Q: The target is the bacterial small ribosomal subunit protein bS18: MAFKKKFAPRRKFCRFCADKELPIDYKRADILRDFITERGKIIARRITGTCAHHQRVLTREIKRARQMALLIYTATHSSDVKKKSIL

The starting antibody Fv, numbered sequentially along each chain: VH: QVQLQQPGAELVKPGASVKVSCKASGYIPTYYIIYWVKQRPGQGLEWIGRIKPILGKINYNQKFKGKATLTVDKSSSTAYMQLSSLTSEDSAVYYCAIILFGLGNVEAYWGQGTSVTVSS VL: DIVMTQSQKFMSTSVGDRVSVTCKASQNIDNFLAWYQQKPGQSPKALIYSADYRLSGVPDRFTGSGSGTDFTLTISNVQSEDLAEYFCQQIYSSPWTFGAGTKLELK

Co-folded model of the target and the binder:
């Protein structure tokens, strides 16, 4: 006998759908770093909640940032971001 | 967990200005927006404006342009709303609120409100 | 400006009931709608963003639904602590206007 799960999987929240002013831009490593791991790999949509459209744009801009050496330095040196001022 | 602290009350005279503070405590590890809301009995809730410090963007409700000025002092972790040329129409409770965007989720926190009273 | 109409100013209910608070926008706002709860003497608390996304810490008896112009906040299994005023807000087009509120009263 198996219990049927009562709850549907919870929908994730796409930050970029919610805020049209938030840029997906290779020059904004401070924004892009939320979407990569400590080793610089792009985090899957099922974790970040990013919709398919914005994920394609995000992937493109992260790859551009890697080519310009902007994101690798940020990801490597910003692992302590939790110690920054809140505002 | 984020907390927003506002002064409880401000008593001011017509024609003067007041600067309402909103001090954030706690750690914000992600993208955020701060916004301000006015509440008067009988008129409900009105959005005043918002500030996106990470983007350097401020948006005002057209009704409050020239009345309200929003700033953030990152060194003190405090957001401010200045109200100028005060009249009795400005007497209200003013709230600051913060929206925090996590990975696939969102959180919201509100200050307890500042009661601004404009009287002669 | 987009007008947000909450046609019921007051609603009476009993513990355990299911109640629905409605909100109508004067134009299409897609899913850019938030719901707030405000208890007497307290600041508002955000319940729902994007019409149906329940925020962390909000009981799952609160459900948002709707899109376009017609929106509903449903409270299943109403509890005594749900006595509050409920506001909708559109975040589609500036200025981001609120509904006038619906006060939920327990019998």

A: All structures and binding effects here are predictions; none of these binders has been made or tested.

Q: Does asparagine in place of VH Tyr27 make this a weaker binder?

A: Yes, it is predicted to be weaker. In CDR-H1, the tyrosine hydrogen-bonds to the target's Lys82 backbone and lies against Lys82, Lys83 and Lys84. Asparagine, probably too short, keeps no steady contact, and VH Ala24 and Tyr32 lose the target's Leu87.

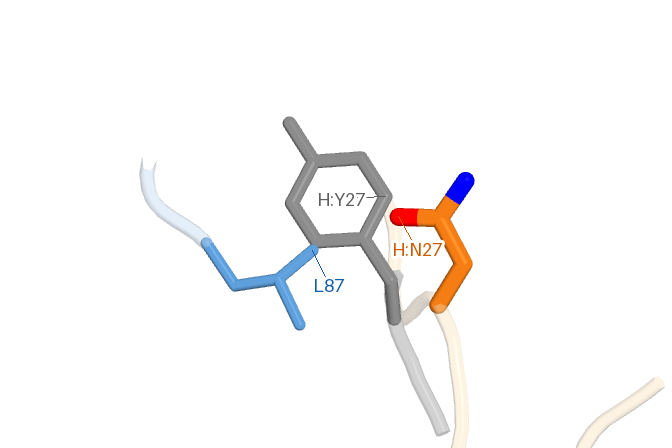
Asparagine in place of VH Tyr27 near target Leu87, with the old side chain gray, the new orange and target residues blue. Each close-up shows one of several predicted models, with close polar atoms joined by dashes; the description keeps to bonds found in a majority of the models.

Q: Would glutamate in place of both VH Tyr27 and VH Gly102 be preferred?

A: No, the parent sequence is predicted to bind better. Despite its charge, Glu27 finds no lasting partner among those lysines. In CDR-H3, Glu102 only grazes the target's Arg15, losing glycine's backbone hydrogen bond. Either mutation could contribute.

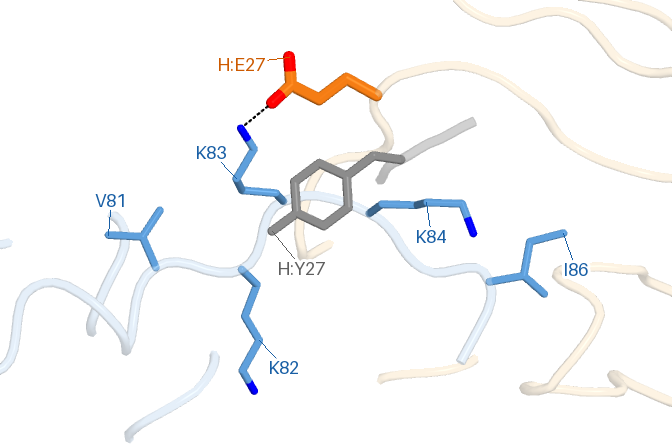
Glutamate in place of VH Tyr27, with target Lys82, Lys83 and Lys84.

Q: Is the variant with asparagine in place of VH Ala108 a poorer binder?

A: No, it is predicted to be better, and becomes the parent sequence. Neither residue at this CDR-H3 position steadily touches the target, so the effect is presumably indirect. VH Tyr31, Ile54 and Leu55 gain packing against the target's Asp19, Asp30 and Glu21 respectively, while other contacts lapse, including those with Arg15 from VH Thr30 and Tyr31.

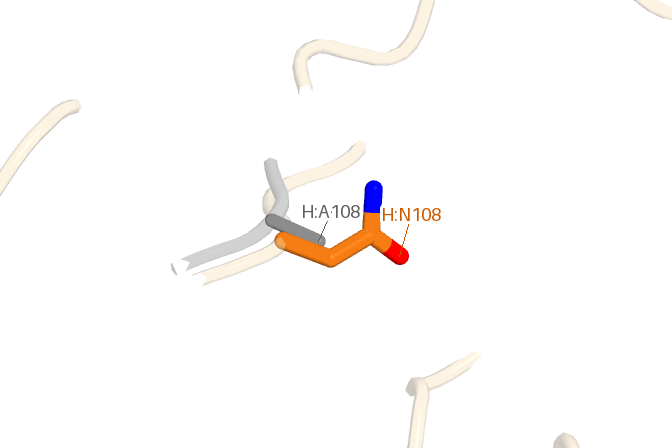
Asparagine in place of VH Ala108, with no target residue close enough to draw.

Q: Does isoleucine in place of VH Val106 improve binding?

A: No, predicted binding is neither better nor worse. Both branched side chains rest on the target's Phe13, and the extra carbon apparently adds little. Valine stays.

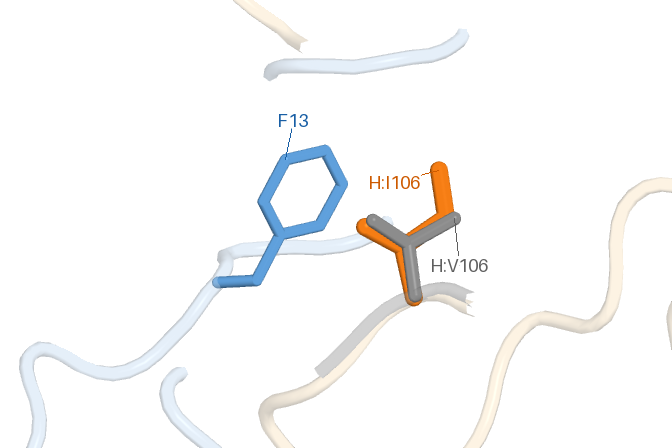
Isoleucine in place of VH Val106, with target Phe13.

Q: I need a binder at least as good as the parent sequence. Does leucine in place of VH Ile54, with threonine in place of VL Pro95, clear that bar?

A: Yes, and it is predicted to surpass it, so both mutations are carried forward. In CDR-H2, Leu54 keeps the backbone hydrogen bond to the target's Arg28 and the packing on Ile31, but leaves Asp30. VL position 95 has no steady contact either way. The contacts do not explain the gain, and neither mutation can be credited alone.

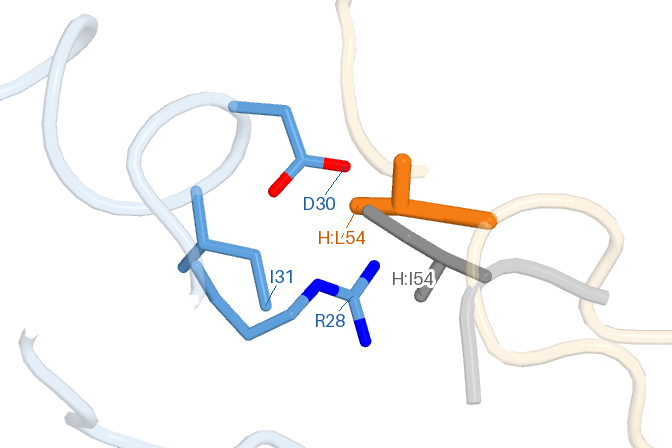
Leucine in place of VH Ile54, with target Arg28, Asp30 and Ile31.

Q: Is the binder stronger with leucine in place of VH Gly104 and valine in place of VH Asn105?

A: No, it is predicted to be far weaker, with no reliable bound arrangement. Gly104 forms backbone-to-backbone hydrogen bonds with the target's Phe13 and Thr48, whereas Asn105 only brushes Phe13. So close an approach may leave no room for a side chain at 104, though the valine could also matter.

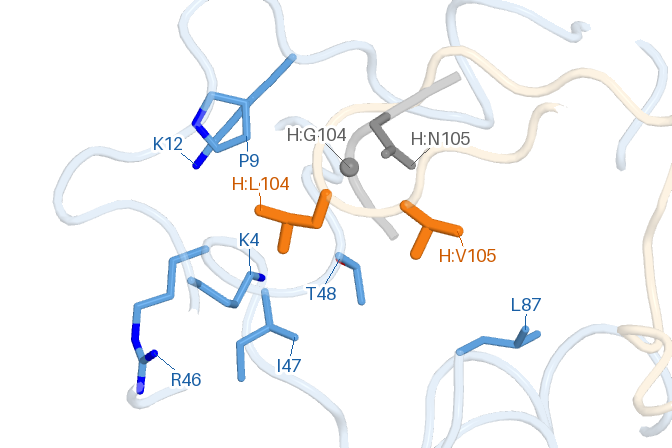
Leucine and valine in place of VH Gly104 and Asn105, with target residues including Lys12, Ile47 and Thr48.

Q: Do glutamine in place of VH Phe101 and phenylalanine in place of VH Val106 weaken binding?

A: Yes, greatly, in the prediction. Gln101 keeps the backbone hydrogen bond to the target's Arg15 but loses the ring's packing on Phe13 and Arg15. Phe106 still meets Phe13. The lost aromatic surface is a plausible cause, although added bulk at 106 may share the blame.

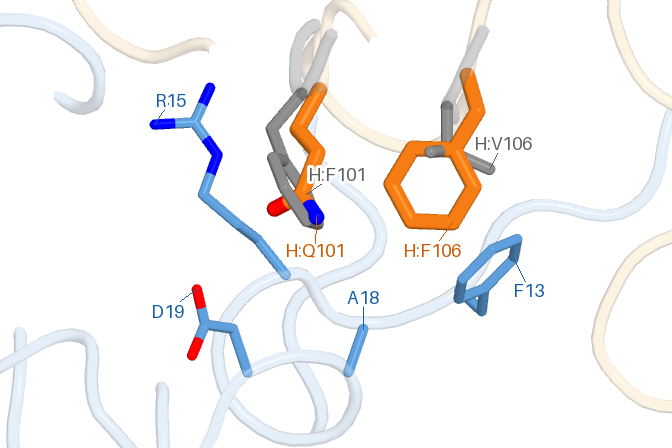
Glutamine and phenylalanine in place of VH Phe101 and Val106, with target Phe13 and Arg15.

Q: Would proline in place of VH Leu103, with tyrosine in place of VL Ser56, be preferred?

A: No, neither version is predicted to bind better. Proline trades leucine's packing on the target's Thr48 for glancing contacts with Arg15, Ile47 and Thr48. Tyrosine lies against the target's Arg10, which serine hardly reaches. The effects may cancel, or both be small.

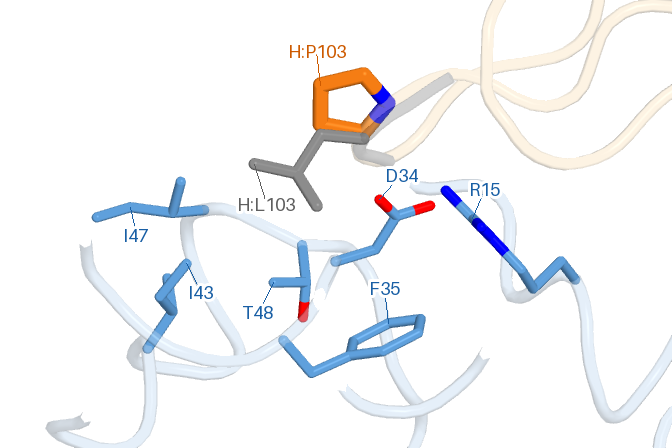
Proline in place of VH Leu103, with target Arg15, Ile47 and Thr48.

Q: Does serine in place of VH Asn105 give a poorer binder?

A: No, an equivalent one is predicted. Both small polar residues merely skim the target's Phe13, so little seems to be at stake.

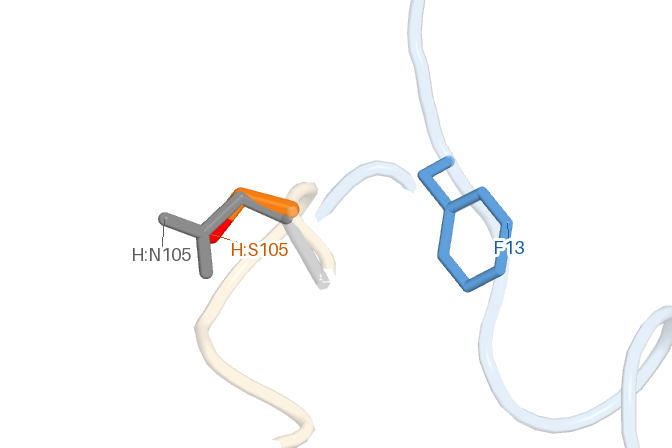
Serine in place of VH Asn105, with target Phe13.

Q: Is tyrosine in place of VH Lys52 an improvement?

A: No, it is a predicted regression. This CDR-H2 lysine forms salt bridges with the target's Asp19 and Glu21, while tyrosine only leans on Glu21. VH Arg50 also loses its bridge to Glu21, though VH Lys57 gains one. The acidic pair appears to favor a positive charge at 52.

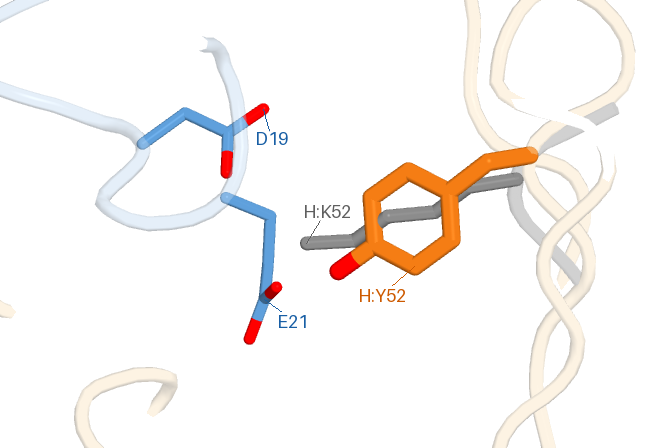
Tyrosine in place of VH Lys52, with target Asp19 and Glu21.

Q: With arginine in place of VH Tyr32 and asparagine in place of VH Ile33, is the binder at least as good?

A: No, it is predicted to fall far short. Arg32 reaches the target's Leu87, where tyrosine has no steady contact, and position 33 remains marginally in touch with Asp19. However, VH Thr30 loses its hydrogen bond to the target's Asp34, and VH Tyr31 its packing on Asp19, suggesting a disturbed CDR-H1.

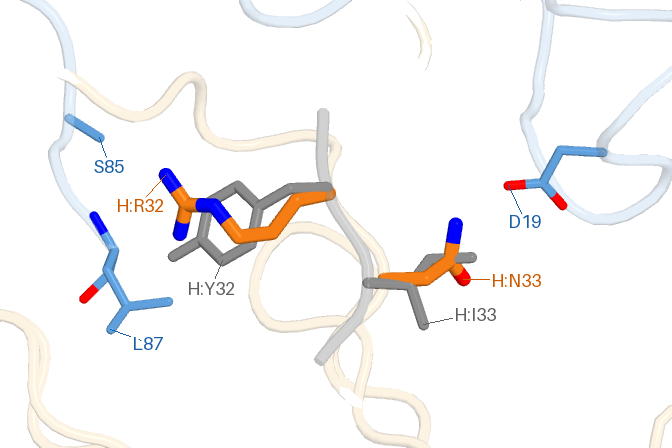
Arginine and asparagine in place of VH Tyr32 and Ile33, with target Asp19 and Leu87.

Q: Do arginine in place of VH Tyr31 and aspartate in place of VL Tyr49 give a stronger binder?

A: No, a much weaker one is predicted. Arginine keeps the packing on the target's Asp19 and Leu22, and swaps a hydrogen bond to Asp19 for a salt bridge. Yet framework Asp49 presses a charge against the target's nonpolar Phe13, which tyrosine only grazes, and VH Phe101 loses its backbone bond to Arg15. Either mutation may be responsible.

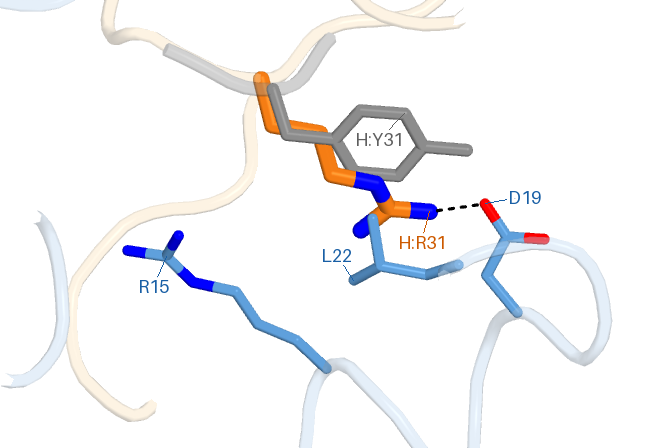
Arginine in place of VH Tyr31, with target Arg15, Asp19 and Leu22.

Q: Does threonine in place of VH Tyr32 weaken binding?

A: No, predicted binding is essentially unchanged. Neither residue holds the target steadily, so this ring seems dispensable.

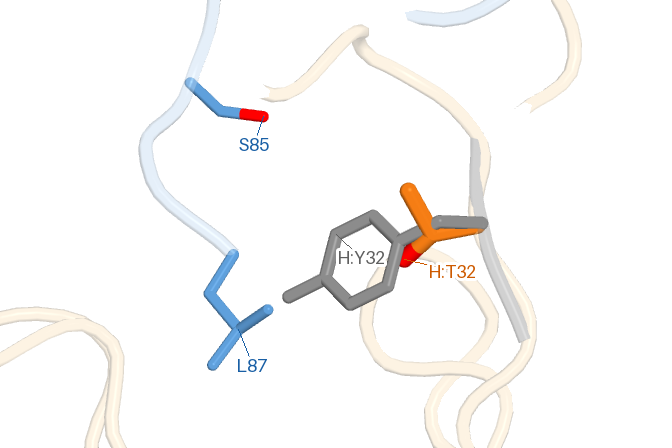
Threonine in place of VH Tyr32, with target Ser85 and Leu87.

Q: Would aspartate in place of VH Tyr31 be preferred?

A: No, the parent sequence is predicted to bind far better. Aspartate gives up the target's Asp19 and Leu22 for a salt bridge with Arg15. Meanwhile, VH Phe101 and Gly102 lose their backbone hydrogen bonds to Arg15, and VH Thr30 its bond to Asp34. The new charge may draw Arg15 away from CDR-H3.

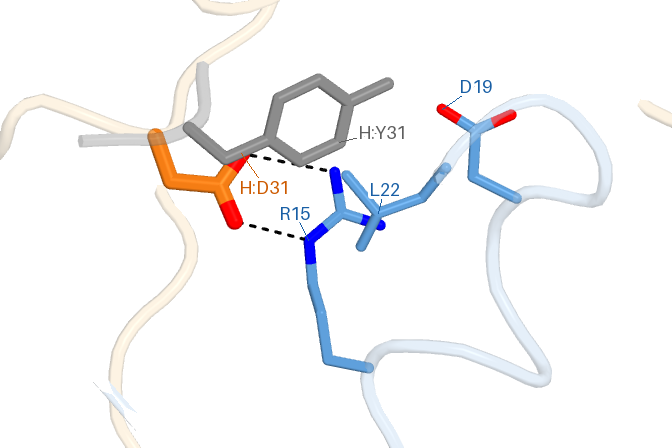
Aspartate in place of VH Tyr31, with target Arg15, Asp19 and Leu22.

Q: Is the binder poorer with tyrosine in place of VH Thr30?

A: No, it is predicted to be equivalent. A hydrogen bond to the target's Asp34 gives way to packing on Asp30, apparently an even exchange.

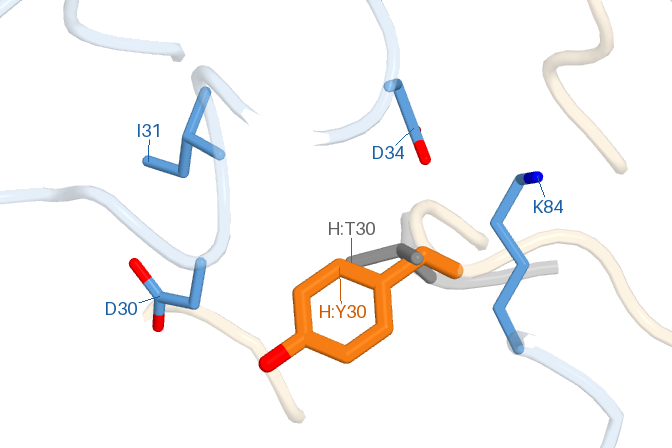
Tyrosine in place of VH Thr30, with target Asp30 and Asp34.

Q: Does asparagine in place of VH Ile33 improve binding on its own?

A: No, predicted binding worsens, though less than when paired with VH Arg32. Both residues scarcely reach the target's Asp19, so contacts do not explain it. Isoleucine may help support the neighboring loops.

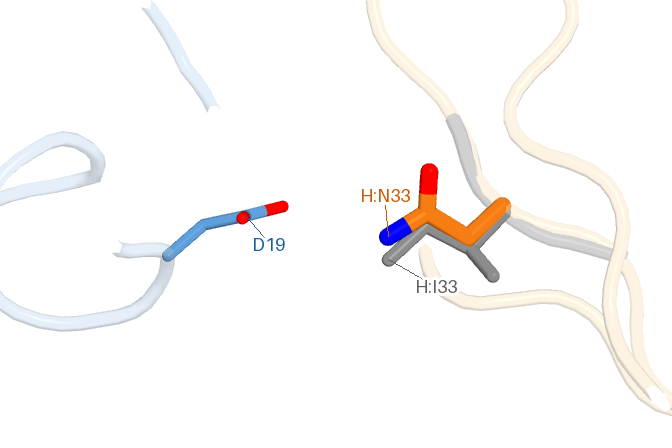
Asparagine in place of VH Ile33, with target Asp19.

Q: Does aspartate in place of VH Asn105 at least equal the parent sequence?

A: Yes, it is predicted to match it. A faint contact with the target's Phe13 gives way to a salt bridge with Arg10, whose benefit may be offset by the cost of shedding water.

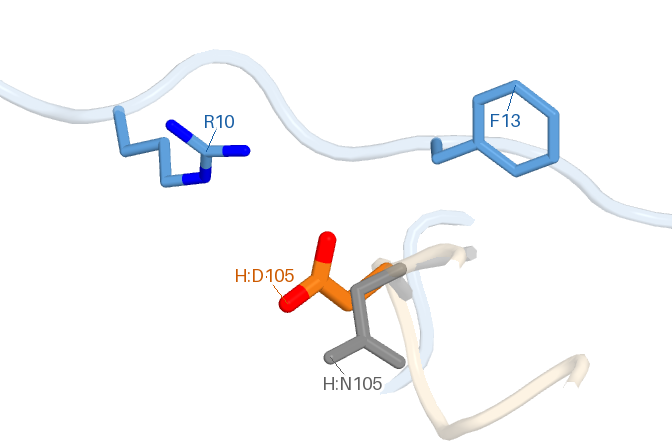
Aspartate in place of VH Asn105, with target Arg10 and Phe13.

Q: Does isoleucine in place of VL Asp30 give a stronger binder?

A: No, an equivalent one is predicted. CDR-L1 loses a salt bridge to the target's Lys20 and isoleucine makes no steady contact, suggesting that the bridge contributes little.

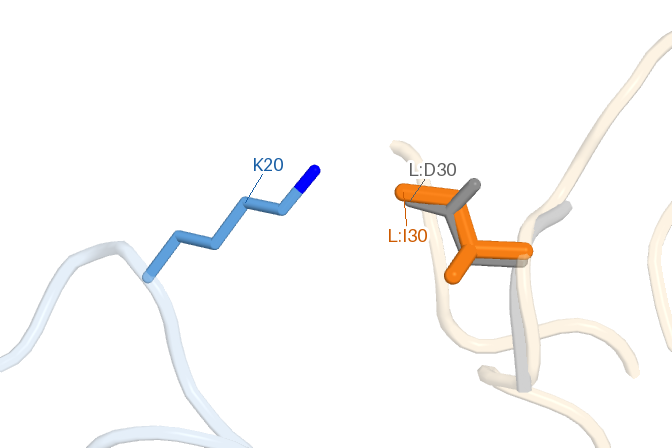
Isoleucine in place of VL Asp30, with target Lys20.

Q: Which design is best overall?

A: It carries VH Leu54, VH Asn108 and VL Thr95, and is predicted to bind far better than the start, with a confidently modelled interface: VH: QVQLQQPGAELVKPGASVKVSCKASGYIPTYYIIYWVKQRPGQGLEWIGRIKPLLGKINYNQKFKGKATLTVDKSSSTAYMQLSSLTSEDSAVYYCAIILFGLGNVENYWGQGTSVTVSS VL: DIVMTQSQKFMSTSVGDRVSVTCKASQNIDNFLAWYQQKPGQSPKALIYSADYRLSGVPDRFTGSGSGTDFTLTISNVQSEDLAEYFCQQIYSSTWTFGAGTKLELK

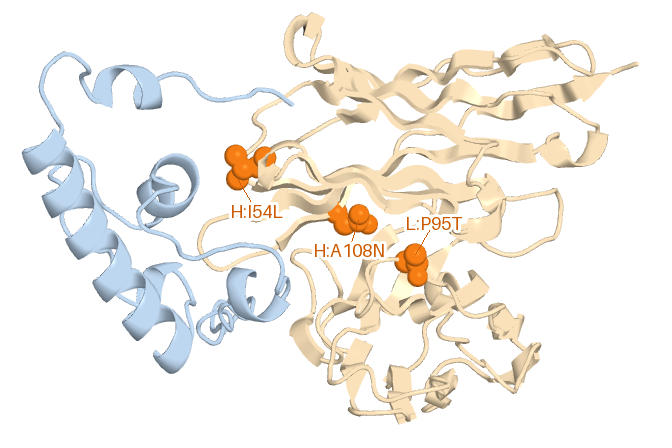
The final complex, with the target pale blue, the binder pale orange and the mutated side chains as orange spheres.

Q: What does this target want from a binder?

A: The predictions favor a CDR-H3 lying close against the target's Phe13, Arg15 and Thr48, with backbone hydrogen bonds from VH Phe101, Gly102 and Gly104, an aromatic ring at 101, and valine or isoleucine at 106. Enlarging those glycines or replacing that ring fares badly, though each is tried only alongside another mutation.

Around the target's Asp19, Glu21 and Leu22, they favor tyrosine at VH 31, isoleucine at VH 33 and a positive charge at VH 52, supported by VH Arg50. VH Leu54 holds the target's Arg28 and Ile31, while VL Asp52, Tyr53 and Arg54 engage Arg10 and Arg11.

They disfavor aspartate at VH 31, asparagine at VH 33 and, in the starting design, asparagine at VH 27. VH 30, 32 and 105 and VL 30 tolerate some change. None of the salt bridges made by a newly introduced side chain improves predicted binding, so preserving the close packing and backbone hydrogen bonds looks more useful than adding charges.